# Fitting a nanobody to alkylmercury lyase

How can a few antibody loops hold a surface where oily side chains lie beside charged ones? Burying the oily groups releases water favorably, but burying a charge is costly unless it finds a partner. That was the problem at this site on bacterial alkylmercury lyase. Every structure and outcome here came from computation, and none from experiment.

The target: MIDQDLTQQAFTTILKHFVATGRAPHYGELANALEVGMEEAREVQRAAVEASPIASCWLAHDTDHIESYAPFSNVPTQYLISVDGTRKWYGQCGMESLAVRWLFPGQEVVVESRCLDCGESIRVRARDEEILEIEPETAVGYMPSPFAASRVGSAAFN

The starting nanobody: QVQLVESGGGLVQAGGSLRLSCTASGRDFFIIQQAWFRQAPGKERDRVSAISLDGEFAWYHDSVKGRFTISRDNAKNTVYLQMNSLKPEDTAVYYCAARDALYLLFFPGGYYWGQGTQVTVSS

Co-folded model of the target and the binder:
């Protein structure tokens, strides 16, 4: 039985690792951080991935390695994320990418991507609750799409 | 169901110090941001300071920069606001606030709030 408090610690530890390094921890790094054995770390990692149902979280197919952990992607995507000028993170979609700003209070978050319909470069600059810049200004409709209606995260729940 | 419990408010003379504490508790929650807000009589609630998940970055409103320090004790799941060189203009109800990943990841301005603690700075 996975301890609920340990699952919360794992969730926080995984996000802290992303914030610090741009990537997910290996479950061995998680084991060290939580001071548990490797098997317990794998189990609690899976529980933490499953406990985040609104956001896209999943392990890579047939592995115990994190591929997506909202708001981050552990693999390169078209959604490039910079914080105060440091480009180090990837998102799964625009909404998750913009949600990165909540992990960096007071800091400037820039998301760069390509329009899915036409391939035009898109750049959004935000800080906290404010969207500071959208280039091009005609990049509309992208922001209001409900994330929960998307099938983007369907593999996350295997 | 996050519960935030604040403490440390009170009456203090100008130039004095207070330390506010906020302890988060509850099950099935994942805090991703913590902050302090304040609301003076007749004013809107304003953000005073915020701290990143890992405690590495702190943000301060210009009106308190250099005087207030936010910090986090992960072992106690507690956030502190050390308030030094207090001015009468700092008089307000101070609120602890938290944003979690499950509900608030996608909604601007969404916070769980503490009950508030009164800070009164006399001249």
């Amino acid at each position: 039985m996975i301890d609920q408090d340990l699952t919360q610690q794992a969730f926080t530890t995984i996000l802290k690792h992303f914030v610090a390094t741009g990537r997910a921890p290996h479950y061995g790094e998680l084991a060290n951080a939580l001071e548990v054995g490797m098997e317990e770390a794998r189990e609690v990692q899976r529980a933490a991935v499953e406990a985040s149902p609104i956001a896209s979280c999943w392990l890579a197919h047939d592995t115990d390695h994190i591929e997506s952990y909202a708001p981050f992607s552990n693999v390169p995507t078209q959604y490039l994320i910079s914080v105060d000028g440091t480009r180090k993170w990837y998102g799964q979609c625009g909404m998750e990418s913009l949600a990165v700003r909540w992990l960096f209070p007071g800091q400037e978050v820039v998301v760069e991507s390509r329009c899915l319909d036409c391939g035009e470069s898109i750049r959004v600059r935000a800080r906290d609750e404010e969207i500071l810049e959208i280039e091009p200004e005609t990049a509309v409709g992208y922001m209001p799409s409900p994330f929960a209606a998307s099938r983007v995260g369907s593999a996350a729940f295997n | 169901q996050v519960q935030l419990v604040e403490s440390g408010g009170g009456l203090v003379q100008a130039g004095g110090s207070l330390r506010l504490s906020c302890t988060a508790s509850g099950r099935d929650f994942f805090i991703i941001q913590q902050a302090w807000f304040r609301q003076a009589p007749g004013k809107e609630r304003d953000r005073v300071s915020a701290i990143s998940l890992d405690g590495e970055f702190a943000w301060y409103h210009d009106s308190v920069k250099g005087r207030f320090t936010i910090s986090r004790d992960n072992a106690k799941n507690t956030v502190y606001l050390q308030m030094n060189s207090l001015k009468p203009e700092d008089t307000a109800v101070y609120y602890c606030a938290a944003r979690d990943a499950l509900y608030l990841l996608f909604f601007p301005g969404g916070y769980y709030w503490g009950q508030g603690t009164q800070v009164t700075v006399s001249s």

Residues are numbered sequentially along each chain, without an antibody scheme. Each candidate was made from, and compared with, the best design so far, called the reference.

## 1. Leu53Ser/Leu105Met

In the binder's CDR2, Leu53 lay against target Thr12, Leu15, Lys16 and Leu103, while Leu105 in CDR3 grazed target Ala99. Predicted binding with these changes worsened sharply, so the starting design remained the reference. The candidate could not be placed reliably. Small, polar serine probably left a greasy patch uncovered, although methionine may have contributed.

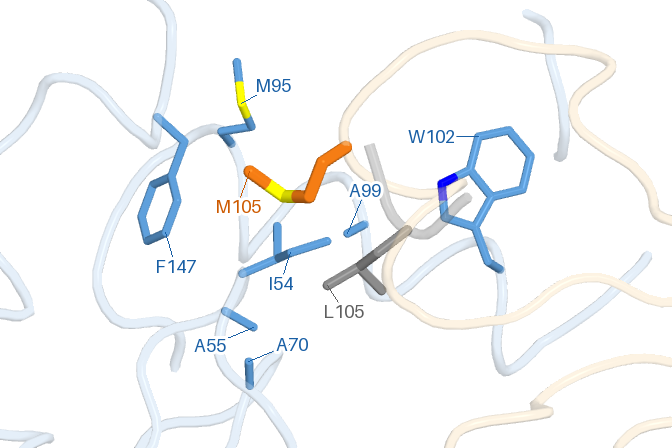
Leu105Met, laid onto the earlier pose, with the old side chain gray, the new one orange and target residues including Met95, Ala99 and Trp102 blue. The close-ups each come from a single predicted structure, whose polar contacts are dashed; the description keeps to bonds found in a majority of the models.

## 2. Asp28Val/Gln33Thr

In CDR1, Asp28 hydrogen-bonded to target Gln4, while Gln33 bonded to the backbone of target Trp102 and touched Pro105. After these changes, the binder showed a loss in predicted affinity. It shifted and lost both bonds, along with one from its Phe29 backbone to target Gln8. Valine's side chain cannot hydrogen-bond, and threonine was probably too short to replace glutamine.

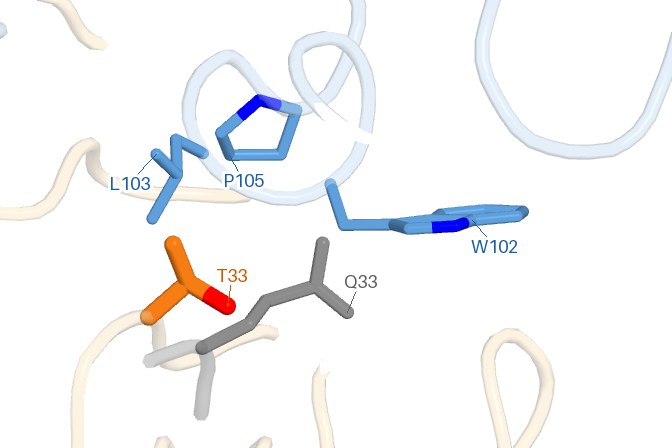
Gln33Thr beside target Trp102, Leu103 and Pro105.

## 3. Ile32Ser/Pro108Ile

Binder Ile32 rested on target Phe11 and Leu103, and binder Pro108 on target Trp102 and Glu129. With this variant, computed affinity decreased relative to the reference. No dependable pose emerged, but losing isoleucine's hydrophobic bulk or proline's restraint on CDR3 could have been responsible.

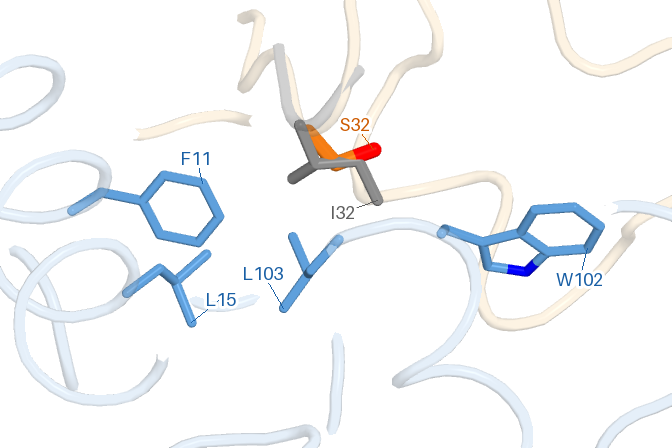
Ile32Ser among target Phe11, Leu15, Trp102 and Leu103.

## 4. Gly26Tyr/Trp59Phe/Arg99Leu

On the binder, Gly26 brushed target Gln8, Trp59 covered target Gly106, and Arg99 leaned on target Trp102 while forming a salt bridge with Glu129. Modelled binding with the three changes worsened. No trustworthy complex formed. Removing the charge pair was one plausible cost, inseparable from the other changes.

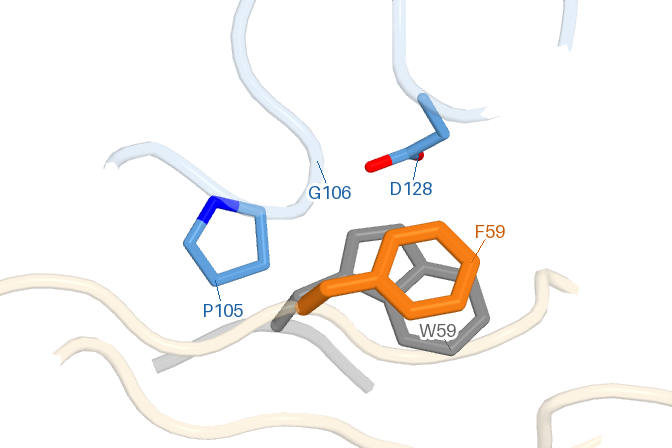
Trp59Phe near target Pro105, Gly106 and Asp128.

## 5. Leu53Tyr/Gly109Phe

Binder Leu53 occupied the helical patch of target Thr12, Leu15, Lys16 and Leu103, while binder Gly109 hardly reached target Glu129. After these changes, the binder gained predicted affinity and became the reference.

Tyr53 kept most of that packing and hydrogen-bonded to the backbone of target Lys16, and Phe109 met target Arg101 and Trp102. The pose shifted: binder Ile32 traded target Phe11 for Trp102, while binder Phe57 and Trp59 picked up target Pro105 and Asp128, respectively. Either new ring could have helped by burying more surface.

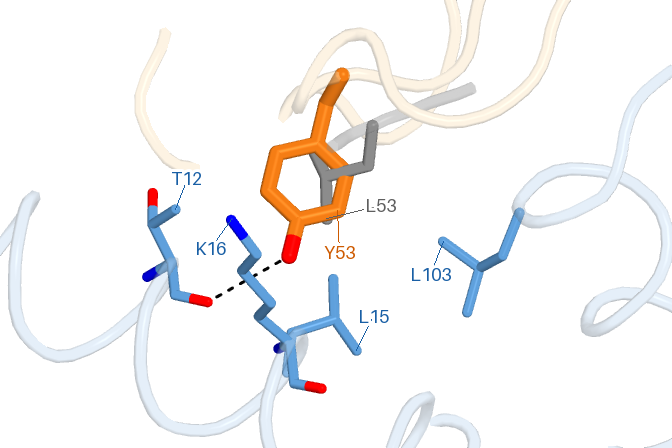
Leu53Tyr with target Thr12, Leu15, Lys16 and Leu103, the old binder laid onto the new pose.

## 6. Phe29Trp/Arg99Tyr

Binder Phe29 only skimmed target Gln8, whereas binder Arg99 still engaged target Trp102 and Glu129. With this variant, computed affinity fell far below the reference. Without a reliable pose the cause stayed uncertain, though bulky rings may have fitted poorly, and tyrosine could not supply arginine's charge.

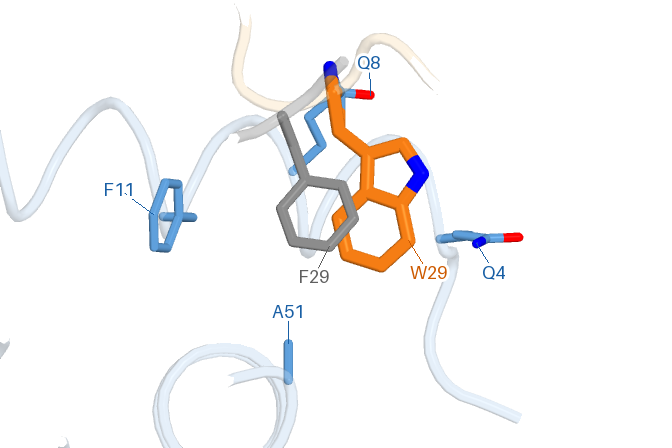
Phe29Trp near target Gln4, Gln8, Phe11 and Ala51.

## 7. Ser52Asp/Tyr53Trp/Phe57Met

All three positions lay in CDR2. Ser52 touched target Pro105, Tyr53 held the patch around target Leu15, and Phe57 lay along target Phe104, Pro105 and Gln107. Predicted binding with these changes worsened greatly, and no convincing placement was found. A carboxylate against proline, an oversized ring at 53 or a missing ring at 57 could each have spoiled the fit.

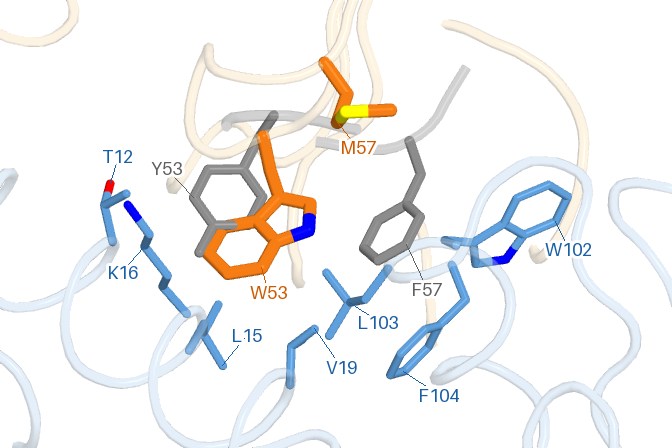
Tyr53Trp and Phe57Met with target Leu15, Lys16, Val19, Leu103 and Phe104.

## 8. Phe29Leu/Tyr53Phe/Leu105Lys

Binder Phe29 grazed target Gln8, binder Tyr53 bonded to the target's Lys16 backbone, and binder Leu105 now sat against target Glu96. After these changes, the binder showed a gain in predicted affinity, and all three were carried forward.

Leu29 remained peripheral. Phe53 covered the same patch without the hydrogen bond, suggesting that the hydroxyl was dispensable. Lys105 stayed against target Glu96, where a positive charge plausibly suited better than leucine, though no single change could be credited.

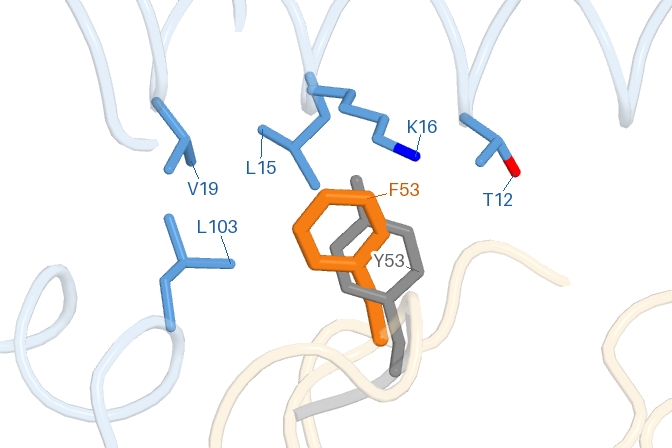
Tyr53Phe among target Thr12, Leu15, Lys16, Val19 and Leu103.

## 9. Asp54Glu/Phe57Ser/Trp59Phe

Binder Asp54 scarcely met target Lys16. Binder Phe57 and Trp59 together covered the target loop from Phe104 to Gln107, with Trp59 also reaching target Asp128. With this variant, modelled affinity decreased steeply.

Yet Glu54 lay against target Lys16, Ser57 hydrogen-bonded to target Gln107, and Phe59 kept its neighbors. Elsewhere, binder Gln33 and Phe109 lost their packing against target Trp102. A new polar bond apparently could not repay reduced hydrophobic coverage.

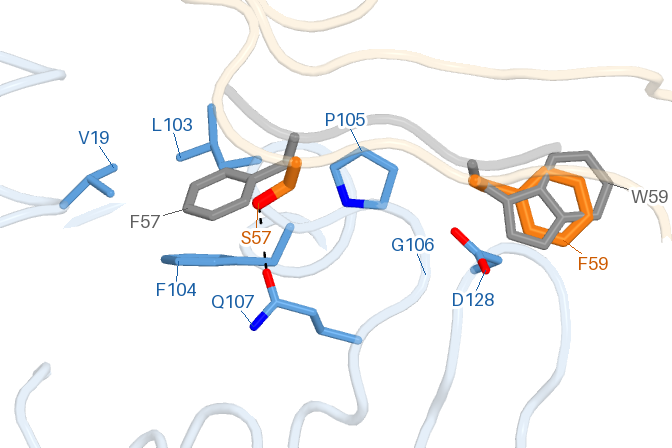
Phe57Ser and Trp59Phe along target Phe104, Pro105, Gly106, Gln107 and Asp128.

## 10. Ala101Leu/Phe106Leu

In CDR3, Ala101 touched target Phe11, and Phe106 touched target Ile54. Predicted binding with two leucines held about level, so the reference stayed. Leu101 additionally reached target Ser52, Tyr69 and Ala70, Leu106 kept its partner, and binder Lys105 hydrogen-bonded to target Ser56. The contacts did not explain why no gain followed.

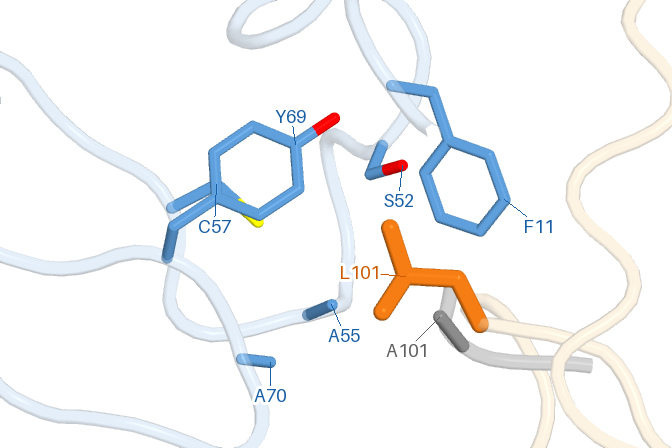
Ala101Leu near target Phe11, Ser52, Tyr69 and Ala70.

## 11. Phe30Ile/Arg99Glu

In CDR1, Phe30 nestled against target Phe11 and Ala51, while in CDR3, Arg99 lay on target Trp102 and paired with Glu129. After these changes, the binder showed a large loss in computed affinity. It had no dependable pose. Charge reversal probably made Glu129 a repulsive neighbor, and losing the ring may have added to the cost.

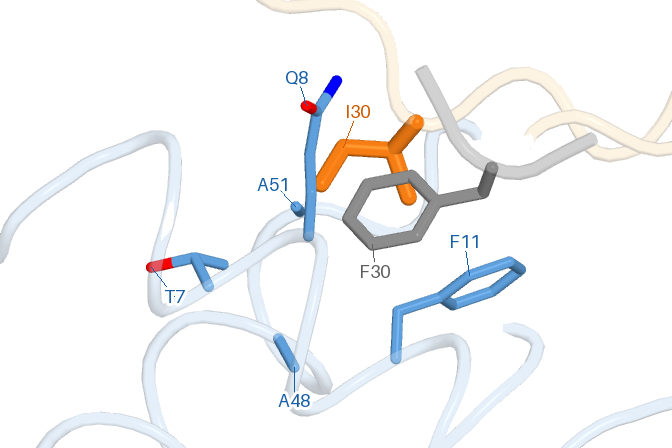
Phe30Ile beside target Thr7, Gln8, Phe11 and Ala51.

## 12. Asp54Gly/Glu56His

These CDR2 acids were peripheral: Asp54 brushed target Lys16, and Glu56 had no lasting partner. With this variant, predicted affinity decreased greatly, and the binder could not be positioned with confidence. Direct contacts offered little explanation, although glycine might have loosened the loop, or removing the acids weakened longer-range attraction.

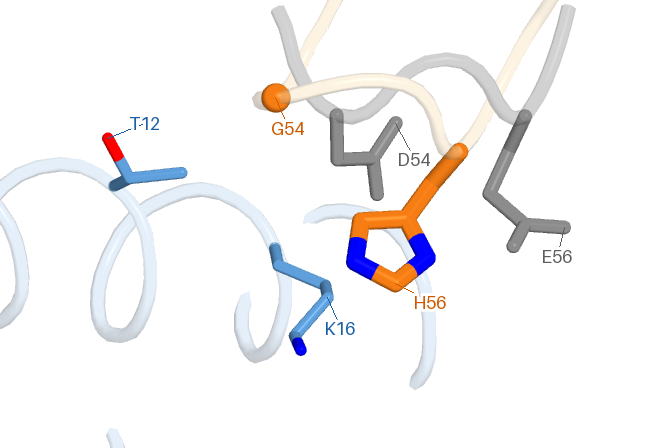
Asp54Gly and Glu56His near target Thr12 and Lys16.

## 13. Leu102Trp/Phe109Asp

In CDR3, Leu102 touched target Ser52 and Pro53, while Phe109 rested on target Arg101, Trp102 and Met143. Modelled binding with these changes improved, making this candidate the reference.

The binder's new Trp102 spanned target Phe11, Ala51, Ser52, Pro53 and Cys57, whereas Asp109 made no persistent contact. As the pose shifted, binder Phe53 and Phe57 reached target Val19, and binder Tyr103 met target Ile54. Binder Arg99 lost its salt bridge, and binder Leu104 left target Ala70 and Pro71. The broad indole and the repacking probably outweighed those losses, though neither change was tested alone.

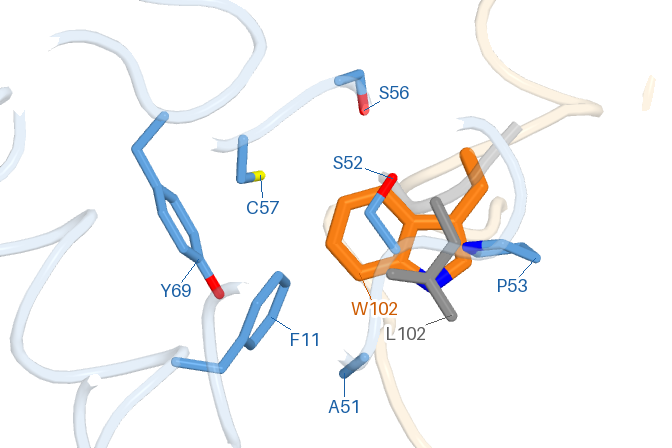
Leu102Trp with target Phe11, Ala51, Ser52, Pro53 and Cys57.

## 14. Trp102Ser/Phe107Glu

Binder Trp102 bridged target Phe11 and the loop around Pro53, and binder Phe107 lay against target Pro146. After these changes, the binder lost predicted affinity. Ser102 retained only target Pro53, while binder Phe30 left target Thr7 and Gln8, and binder Phe57 left target Val19. Replacing two rings with polar groups likely sacrificed hydrophobic burial.

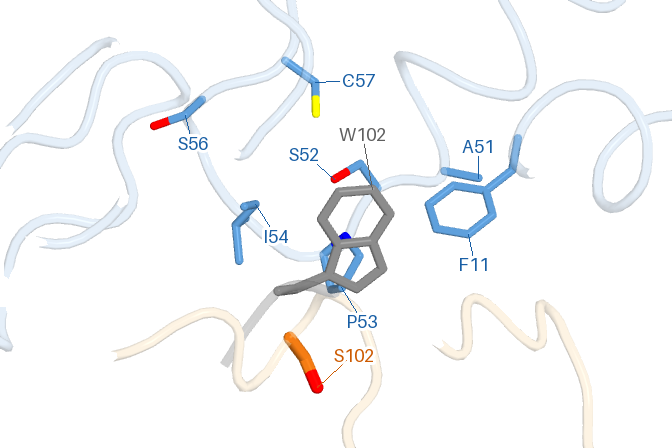
Trp102Ser near target Phe11, Ala51, Pro53 and Cys57.

## 15. Phe30Gly/Phe106Gly

Binder Phe30 contacted target Thr7, Gln8, Phe11 and Ala51, and binder Phe106 contacted target Met95 and Glu96. With this variant, computed affinity decreased relative to the reference.

Gly30 merely grazed target Phe11, and Gly106 had no stable partner. In a shifted pose, binder Leu29 moved onto target Phe11 and Ala51, and binder Arg99 regained its salt bridge. However, binder Ala101 and Trp102 lost target Phe11, and binder Phe53 lost target Val19. The rearrangement apparently could not replace the missing rings.

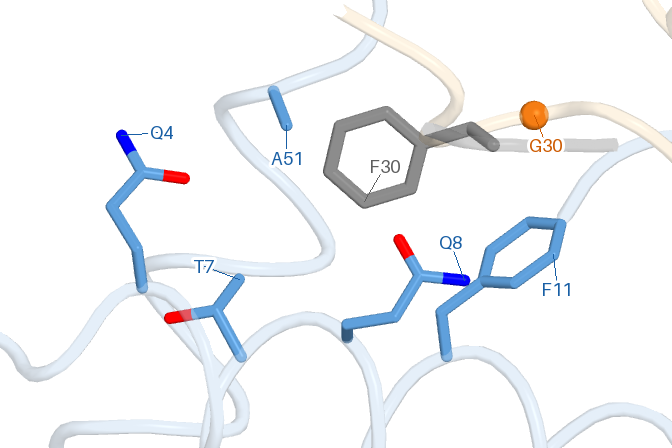
Phe30Gly beside target Thr7, Gln8, Phe11 and Ala51.

## What the predictions favored

Candidate 13 was the overall best, with a confidently modelled interface and far better predicted binding than the start. It carried Phe29Leu/Leu53Phe/Leu102Trp/Leu105Lys/Gly109Asp.

Its sequence: QVQLVESGGGLVQAGGSLRLSCTASGRDLFIIQQAWFRQAPGKERDRVSAISFDGEFAWYHDSVKGRFTISRDNAKNTVYLQMNSLKPEDTAVYYCAARDAWYLKFFPDGYYWGQGTQVTVSS

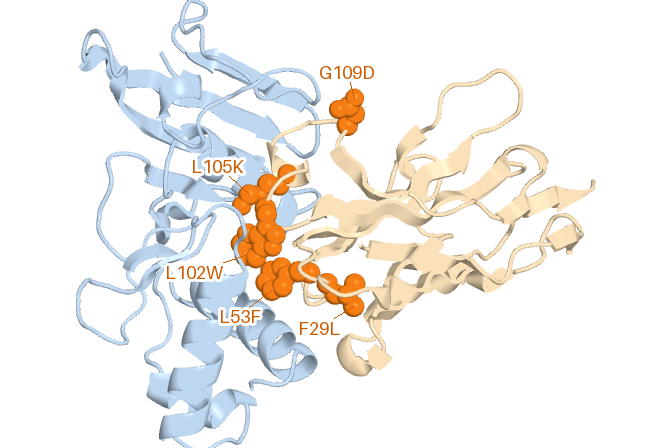
The final complex, with the target pale blue, the binder pale orange and side chains differing from the start as orange spheres.

So what did this target want? Changes always came in groups, so individual preferences remained inferences, but the predictions favored aromatic coverage. Binder Phe30 and Trp102 shared target Phe11 and Ala51, binder Phe53 covered the patch around target Leu15, and binder Phe57 and Trp59 lined the loop around target Pro105. Binder Ile32 added hydrophobic packing against target Trp102 and Leu103.

Around that core, the favored design used long polar side chains: binder Gln33 reached the target's Trp102 backbone, and binder Arg47 and Lys105 paired with target Asp128 and Glu96, respectively. Every candidate replacing binder Arg99 fared worse, although its salt bridge appeared expendable. The predictions favored keeping that arginine and the CDR2 acids, and avoiding serine or glycine in place of the large hydrophobic side chains that carried the interface.